A minibinder against a DUF1858 domain-containing protein

The target is a DUF1858 domain-containing protein from Aquificota.

Target sequence: MKGIELKTTIQQVLRKYPFTQRFFSSKSMYCNICSCKKHETIFQAAINYGHDPETFLKELKEFIKNNEKS

Starting binder sequence: DFEEVARLLEEMIEIINATGPERERLRRRLREARRRRSRRSLLRLLRALSRFYNRHRSDFEGDPRKRRAFRSLFRRASEALIELLEAAAAAS

The predicted pose of the binder on its target:
Amino acid sequence: MKGIELKTTIQQVLRKYPFTQRFFSSKSMYCNICSCKKHETIFQAAINYGHDPETFLKELKEFIKNNEKS
Amino acid sequence: DFEEVARLLEEMIEIINATGPERERLRRRLREARRRRSRRSLLRLLRALSRFYNRHRSDFEGDPRKRRAFRSLFRRASEALIELLEAAAAAS
């Protein structure tokens, strides 16, 4: 998952990998502090959702890897 | 920059509706993070403040200016903290 980092925005991820909408939905991503904004980064989303940012990024990358060709 | 993140967190601590003891605890943790230059402590504080916001969401829903101020500070602090953490990783 090249170009996906903690400072990558949720909008950028969804643009590049539209199917990741399912990953975020499965995490019950709700509009808390910043989750509804287009500029929310992966880092911000992880913190807002209560996850460790590195772990959240790893899970997102694995989801993309598993779904990219199917 | 470490001090930029610390300053933003300090402002967040001051605008929340925490009890006196809760606020003092957060202030103490920030002072300790500054003294030790601990980036991890800044991250833990940011996470604690996010958790506080979520637990007291109805208070923020009833005060739109405070909610907007808190959300702005959170965004700025998280952006600055990412840069700080990335700079540390690059130096290794």

All structures and outcomes here are computational predictions of the interface rather than laboratory measurements.

The first mutant carries Glu79Val in binder helix 4, where the glutamate only grazes target Gln44. The mutation is predicted to diminish binding, and the starting design remains the current lead. The mutant cannot be placed reliably on the target. So faint a contact explains little, though valine's poor fit to helices may contribute.

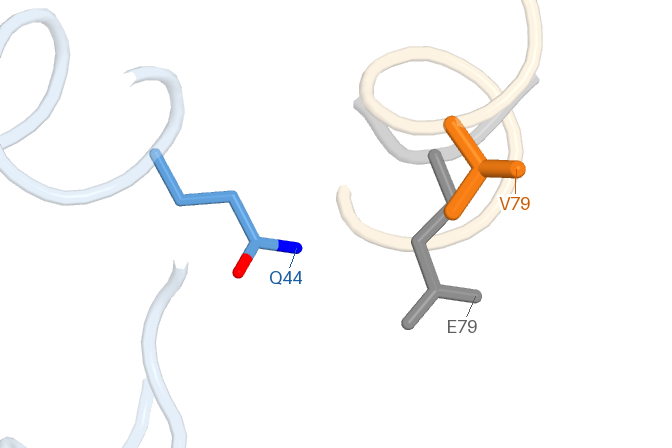
Glu79Val beside target Gln44, with the old side chain gray, the new one orange and target residues blue. In every panel, a dashed line is a polar contact in that particular model; some don't hold up in repeat predictions, and the text doesn't count them.

Leu43Phe changes a residue in binder helix 3 that rests against the target's Phe43. Computed binding goes down and the mutation is dropped. No dependable binding mode emerges, perhaps because a rigid ring is too bulky for the space the leucine fills.

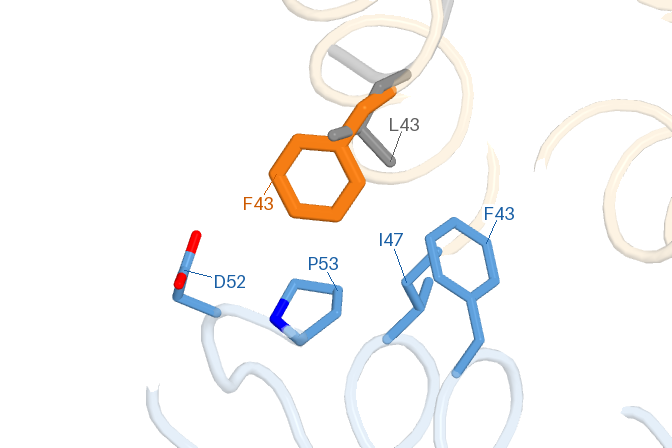
Leu43Phe with target Phe43, Ile47, Asp52 and Pro53.

Leu43Ala shortens the same leucine, the partner of target Phe43. This mutant is expected to be a much weaker binder than the current lead. Its placement is uncertain too, and a lone methyl group probably covers too little of the target's hydrophobic surface.

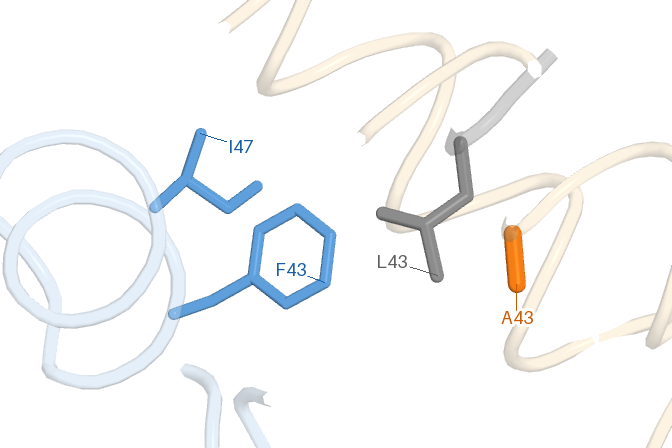
Leu43Ala, overlaid on the earlier design's pose, with target Phe43 and Ile47.

The next mutant combines Leu46Ile, Arg47Tyr and Arg71Trp. Binder Leu46 and Arg47 both lie against target Ile47, while binder Arg71 sits near the like charge of target Lys37. The modelled interaction gets weaker, so none is kept. The complex is poorly defined. Reshaping both partners of target Ile47 may be costly, but the mutations cannot be judged separately.

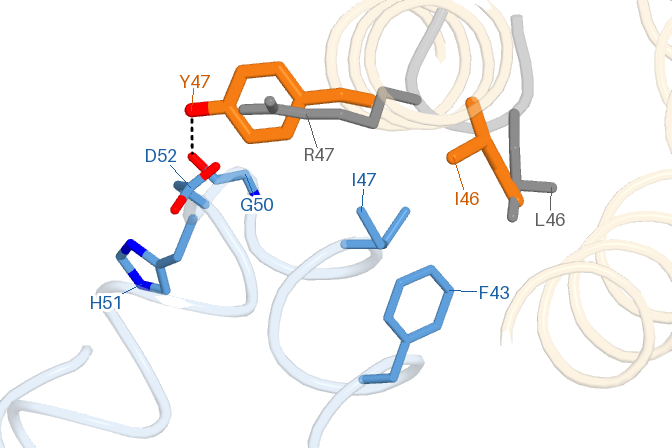
Arg47Tyr and Leu46Ile with target Phe43, Ile47, Gly50, His51 and Asp52.

Phe70Leu replaces a ring in binder helix 4 that has no consistent contact with the target. It is predicted to be harmful and is set aside. The binder no longer docks convincingly. The contacts offer no explanation, though the ring may help support the binder's own fold.

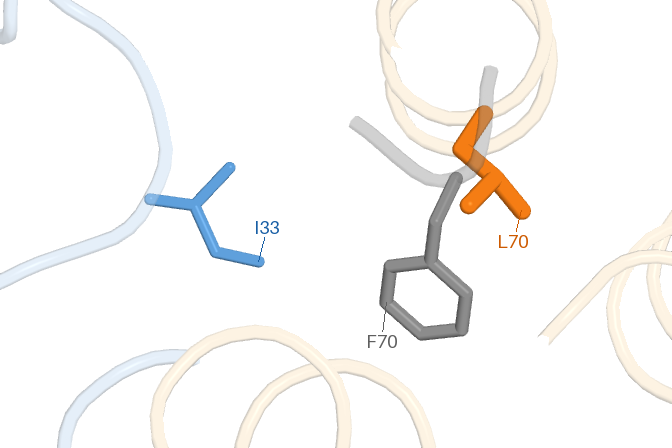
Phe70Leu with target Ile33.

Tyr53Met, Arg71Trp and Glu79Ser come together. Binder Tyr53 has no regular partner on the target, Arg71 is near target Lys37, and Glu79 brushes target Gln44. Computed binding is about the same, and the current lead stays. Trp71 now leans on target Asn48, Ser79 still brushes Gln44, and Met53 makes no lasting contact. Binder Arg47 also gains contact with target Asp52, including a salt bridge. Relieving a repulsion and adding contacts evidently need not yield a net gain.

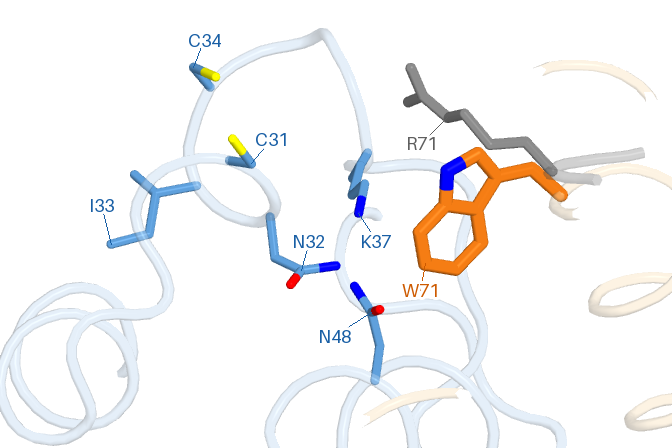
Arg71Trp with target Cys31, Asn32, Ile33, Cys34, Lys37 and Asn48.

Another mutant carries Asn54Thr, Phe74Val and Glu79Gln. Binder Asn54 hydrogen-bonds to the backbone of target Asn48, Phe74 covers target Gln44 and Ile47, and Glu79 grazes Gln44. The set is predicted to diminish binding and is discarded. No trustworthy arrangement is found. Losing the broad ring at position 74 is one plausible cause, although nothing isolates it.

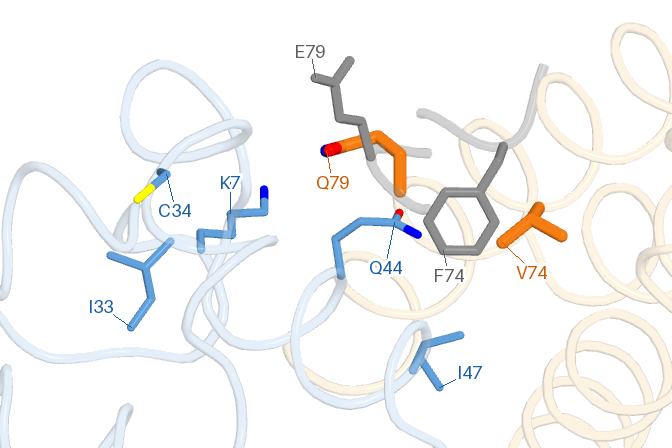
Phe74Val and Glu79Gln with target Lys7, Ile33, Cys34, Gln44 and Ile47.

Arg57Lys alters a residue in binder helix 3 that just reaches target Asn32. The swap is predicted to be harmless but no help, so it is not adopted. Lys57 has no persistent target contact, and binder Arg47 again pairs with target Asp52. The charge is conserved, and the original contact was probably too marginal to matter.

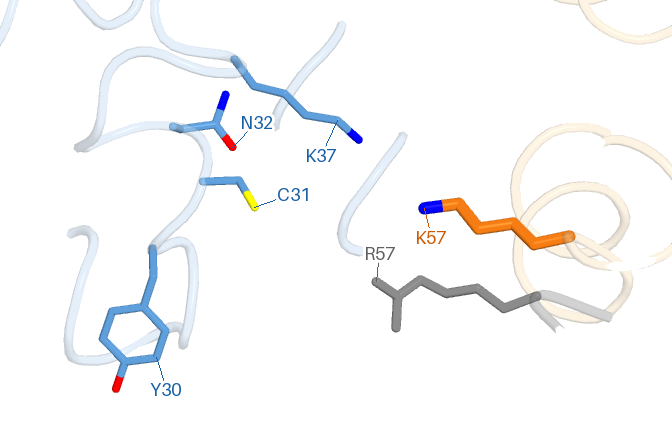
Arg57Lys with target Tyr30, Cys31, Asn32 and Lys37.

Arg47Thr changes the binder arginine that lies across target Ile47. The modelled interaction gets weaker, leaving the current lead in place. The mutant's position on the target is unresolved. Threonine probably lacks the reach to cover Ile47, and it cannot form a salt bridge with target Asp52.

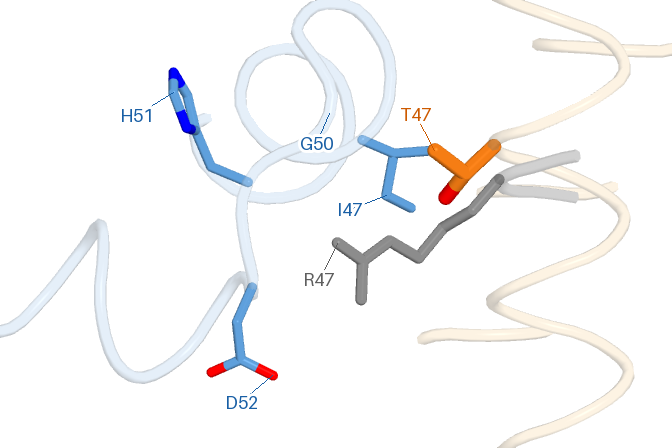
Arg47Thr with target Ile47, Gly50, His51 and Asp52.

Arg57Tyr, Glu79Asp and Ile82Met are tested together. Binder Arg57 and Glu79 skim target Asn32 and Gln44 respectively, while Ile82 nestles against target Lys7 and Phe43. Computed binding goes down sharply, and all are dropped. There is no reliable complex to inspect. A flexible methionine may fit beside Phe43 less well than isoleucine, but the other mutations could also be responsible.

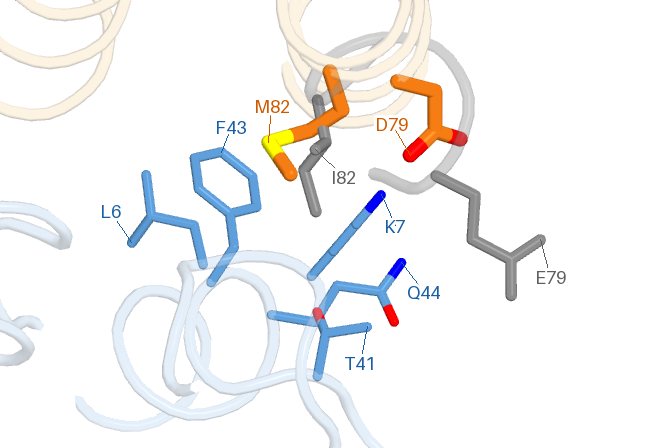
Ile82Met and Glu79Asp with target Leu6, Lys7, Thr41, Phe43 and Gln44.

The next combination is Asn54Glu, Phe74Tyr and Glu86Ile. Binder Asn54 bonds to the backbone of target Asn48, and Phe74 sits on target Gln44 and Ile47. Binder Glu86 touches target Lys7 and forms a salt bridge with it, near the like charge of target Glu5. A much weaker binder is expected, and the current lead holds. The docking is ambiguous. Glutamate cannot donate asparagine's hydrogen bond, tyrosine adds a hydroxyl that may be awkward to bury, and isoleucine forfeits the salt bridge, so any of them could contribute.

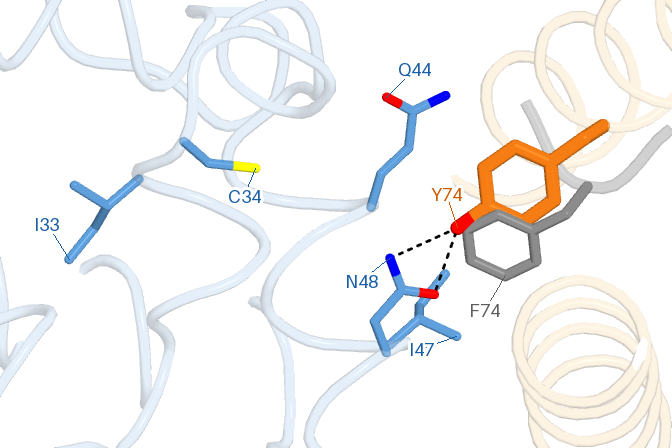
Phe74Tyr with target Ile33, Cys34, Gln44, Ile47 and Asn48.

Ile15Val trims a residue in binder helix 1 that makes no regular target contact. It is predicted to boost binding, and this mutant becomes the current lead. Val15 does not engage the target either, but binder Arg47 gains the salt bridge to target Asp52. That bridge also appears in mutants with unchanged predicted binding, so a subtle shift within the binder may be the better explanation.

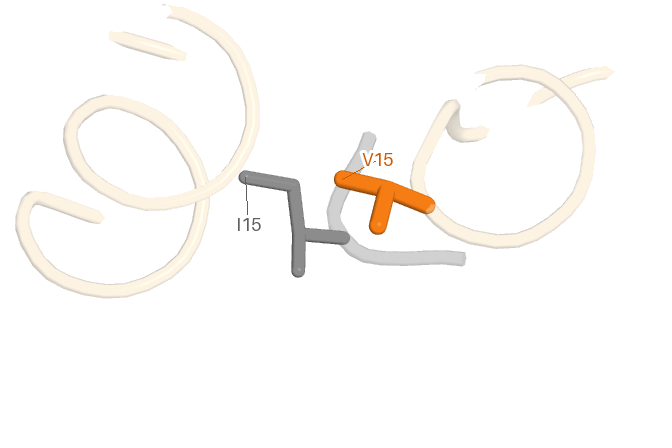
Ile15Val, with no target residue close enough to draw.

Ser50Lys replaces a serine in binder helix 3 that, in the current lead, hydrogen-bonds to the backbone of target Ile47. The mutation is predicted to be harmful and is not kept. Lys50 contacts target Ile47 and Asn48 and hydrogen-bonds to the latter. However, binder Phe74 loses contact with Asn48, Ser78 loses its hydrogen bond to target Gln44, and Glu86 no longer rests on target Lys7. The long side chain seems to win local contacts by displacing helix 4.

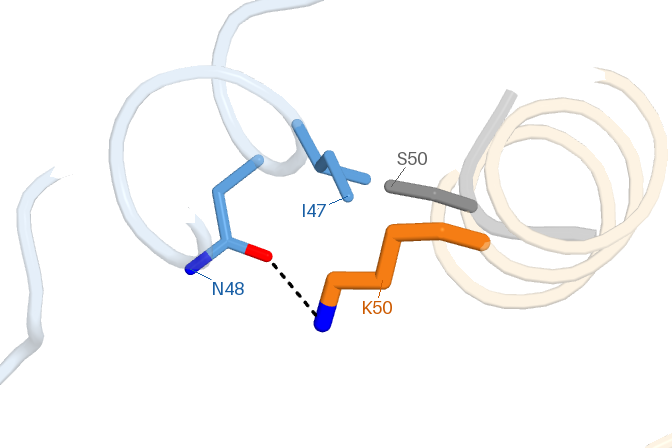
Ser50Lys with target Ile47 and Asn48.

Thr19Ser, Leu26Phe and Asn54His form the next mutant. Binder Thr19, in a loop, and Leu26, in helix 2, have no stable target contacts, while Asn54 bonds to the backbone of target Asn48. The modelled interaction is essentially unchanged, and the set is left behind. Ser19 and Phe26 also go without partners. His54 preserves the hydrogen bond and lays its ring against Asn48, suggesting that histidine can stand in for asparagine.

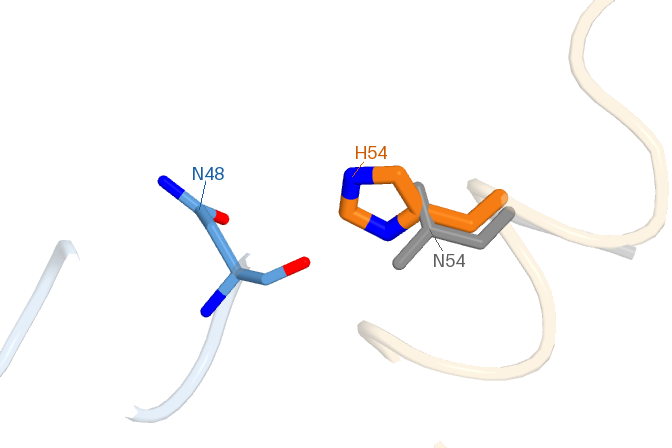
Asn54His with target Asn48.

Asn54His is then paired with Leu43Val and Arg75Asp. Binder Asn54 bonds to the backbone of target Asn48, Leu43 meets target Phe43, and Arg75 only grazes target Gln44. This mutant is expected to be a stronger binder and becomes the current lead. Val43 now contacts target Pro53, His54 rests on Asn48 without the backbone bond, and Asp75 hydrogen-bonds to Gln44. Binder Ser78 trades its hydrogen bond to Gln44 for close packing, while the binder's Arg47 loses its bridge to target Asp52 and its Glu86 slips off target Lys7. Aspartate is a good acceptor for a glutamine amide, and valine remains hydrophobic, but no single mutation can take the credit.

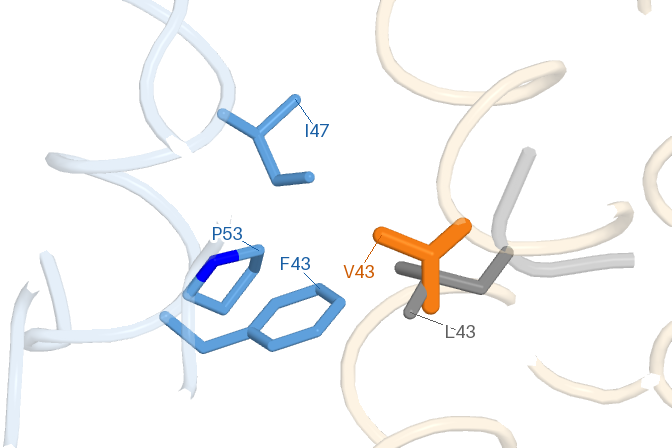
Leu43Val with target Phe43, Ile47 and Pro53.

Glu11Arg reverses a charge in binder helix 1, at a position with no consistent target contact. Computed binding holds about level, and the glutamate stays. Arg11 finds no partner on the target either, probably because it is too far away.

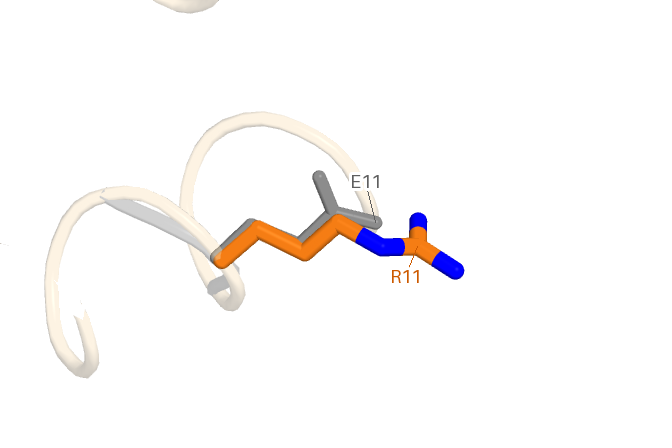
Glu11Arg, with no target residue close enough to draw.

Ser78Asp changes a small residue in binder helix 4 that fits against target Phe43 and Gln44. It is predicted to diminish binding greatly and is dropped. The mutant has no well-defined place on the target. A larger, charged group is probably hard to bury beside the Phe43 ring.

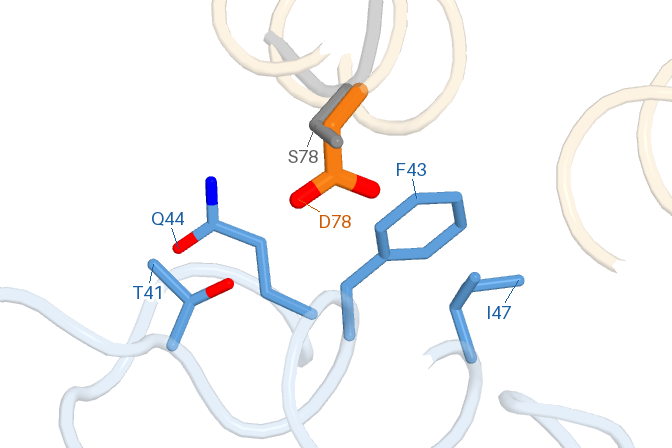
Ser78Asp, overlaid on the earlier design's pose, with target Thr41, Phe43, Gln44 and Ile47.

Phe70Tyr adds a hydroxyl to the binder ring at position 70, which has no regular target contact. The mutation is predicted to be helpful and joins the current lead. Tyr70 makes no lasting contact either, so the interface does not explain the gain. Taken with the leucine result, it suggests that an aromatic ring here helps indirectly.

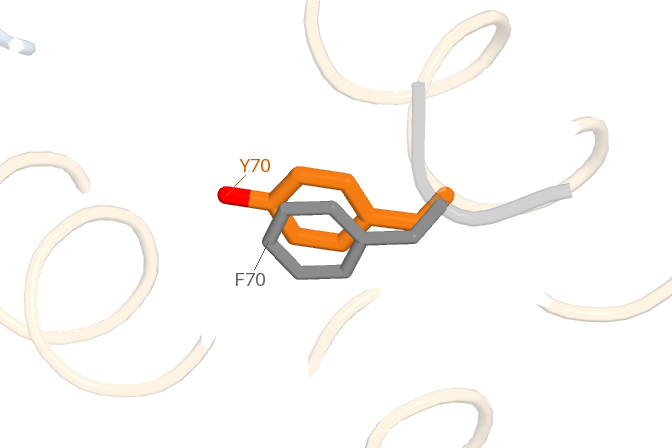
Phe70Tyr, with no target residue close enough to draw.

That mutant is the best design overall, carrying Ile15Val, Leu43Val, Asn54His, Phe70Tyr and Arg75Asp. Its interface is modelled with confidence, and it is expected to be a much stronger binder than the starting design.

Final binder sequence: DFEEVARLLEEMIEVINATGPERERLRRRLREARRRRSRRSLVRLLRALSRFYHRHRSDFEGDPRKRRAYRSLFDRASEALIELLEAAAAAS

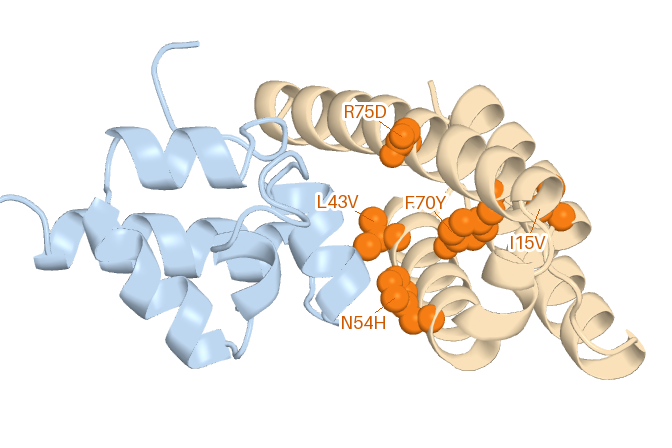
The final complex, with the target pale blue, the binder pale orange and side chains that differ from the start as orange spheres.

The predictions favor a binder whose helices 3 and 4 cover the target helix bearing Phe43, Gln44, Ile47 and Asn48. Hydrophobic side chains carry much of this interface: binder Leu46, Leu81 and Ile82 surround target Phe43, and binder Phe74 spans Gln44, Ile47 and Asn48. Binder position 43 suits a medium aliphatic residue, with valine reaching target Pro53. Position 47 suits a long arginine, which crosses target Ile47 and hydrogen-bonds to the backbone of target Gly50.

On the polar side, the favored design offers Asp75 as a hydrogen-bond partner for target Gln44, and Ser50 and His54 for contact with target Asn48. Small, uncharged serines suit binder positions 50 and 78. Outside the direct contacts, the predictions prefer valine at binder position 15 and tyrosine at 70. The substitutions they disfavor in the binder are aspartate at 78 and alanine at 43 above all, followed by phenylalanine at 43, threonine at 47, lysine at 50, leucine at 70 and valine at 79.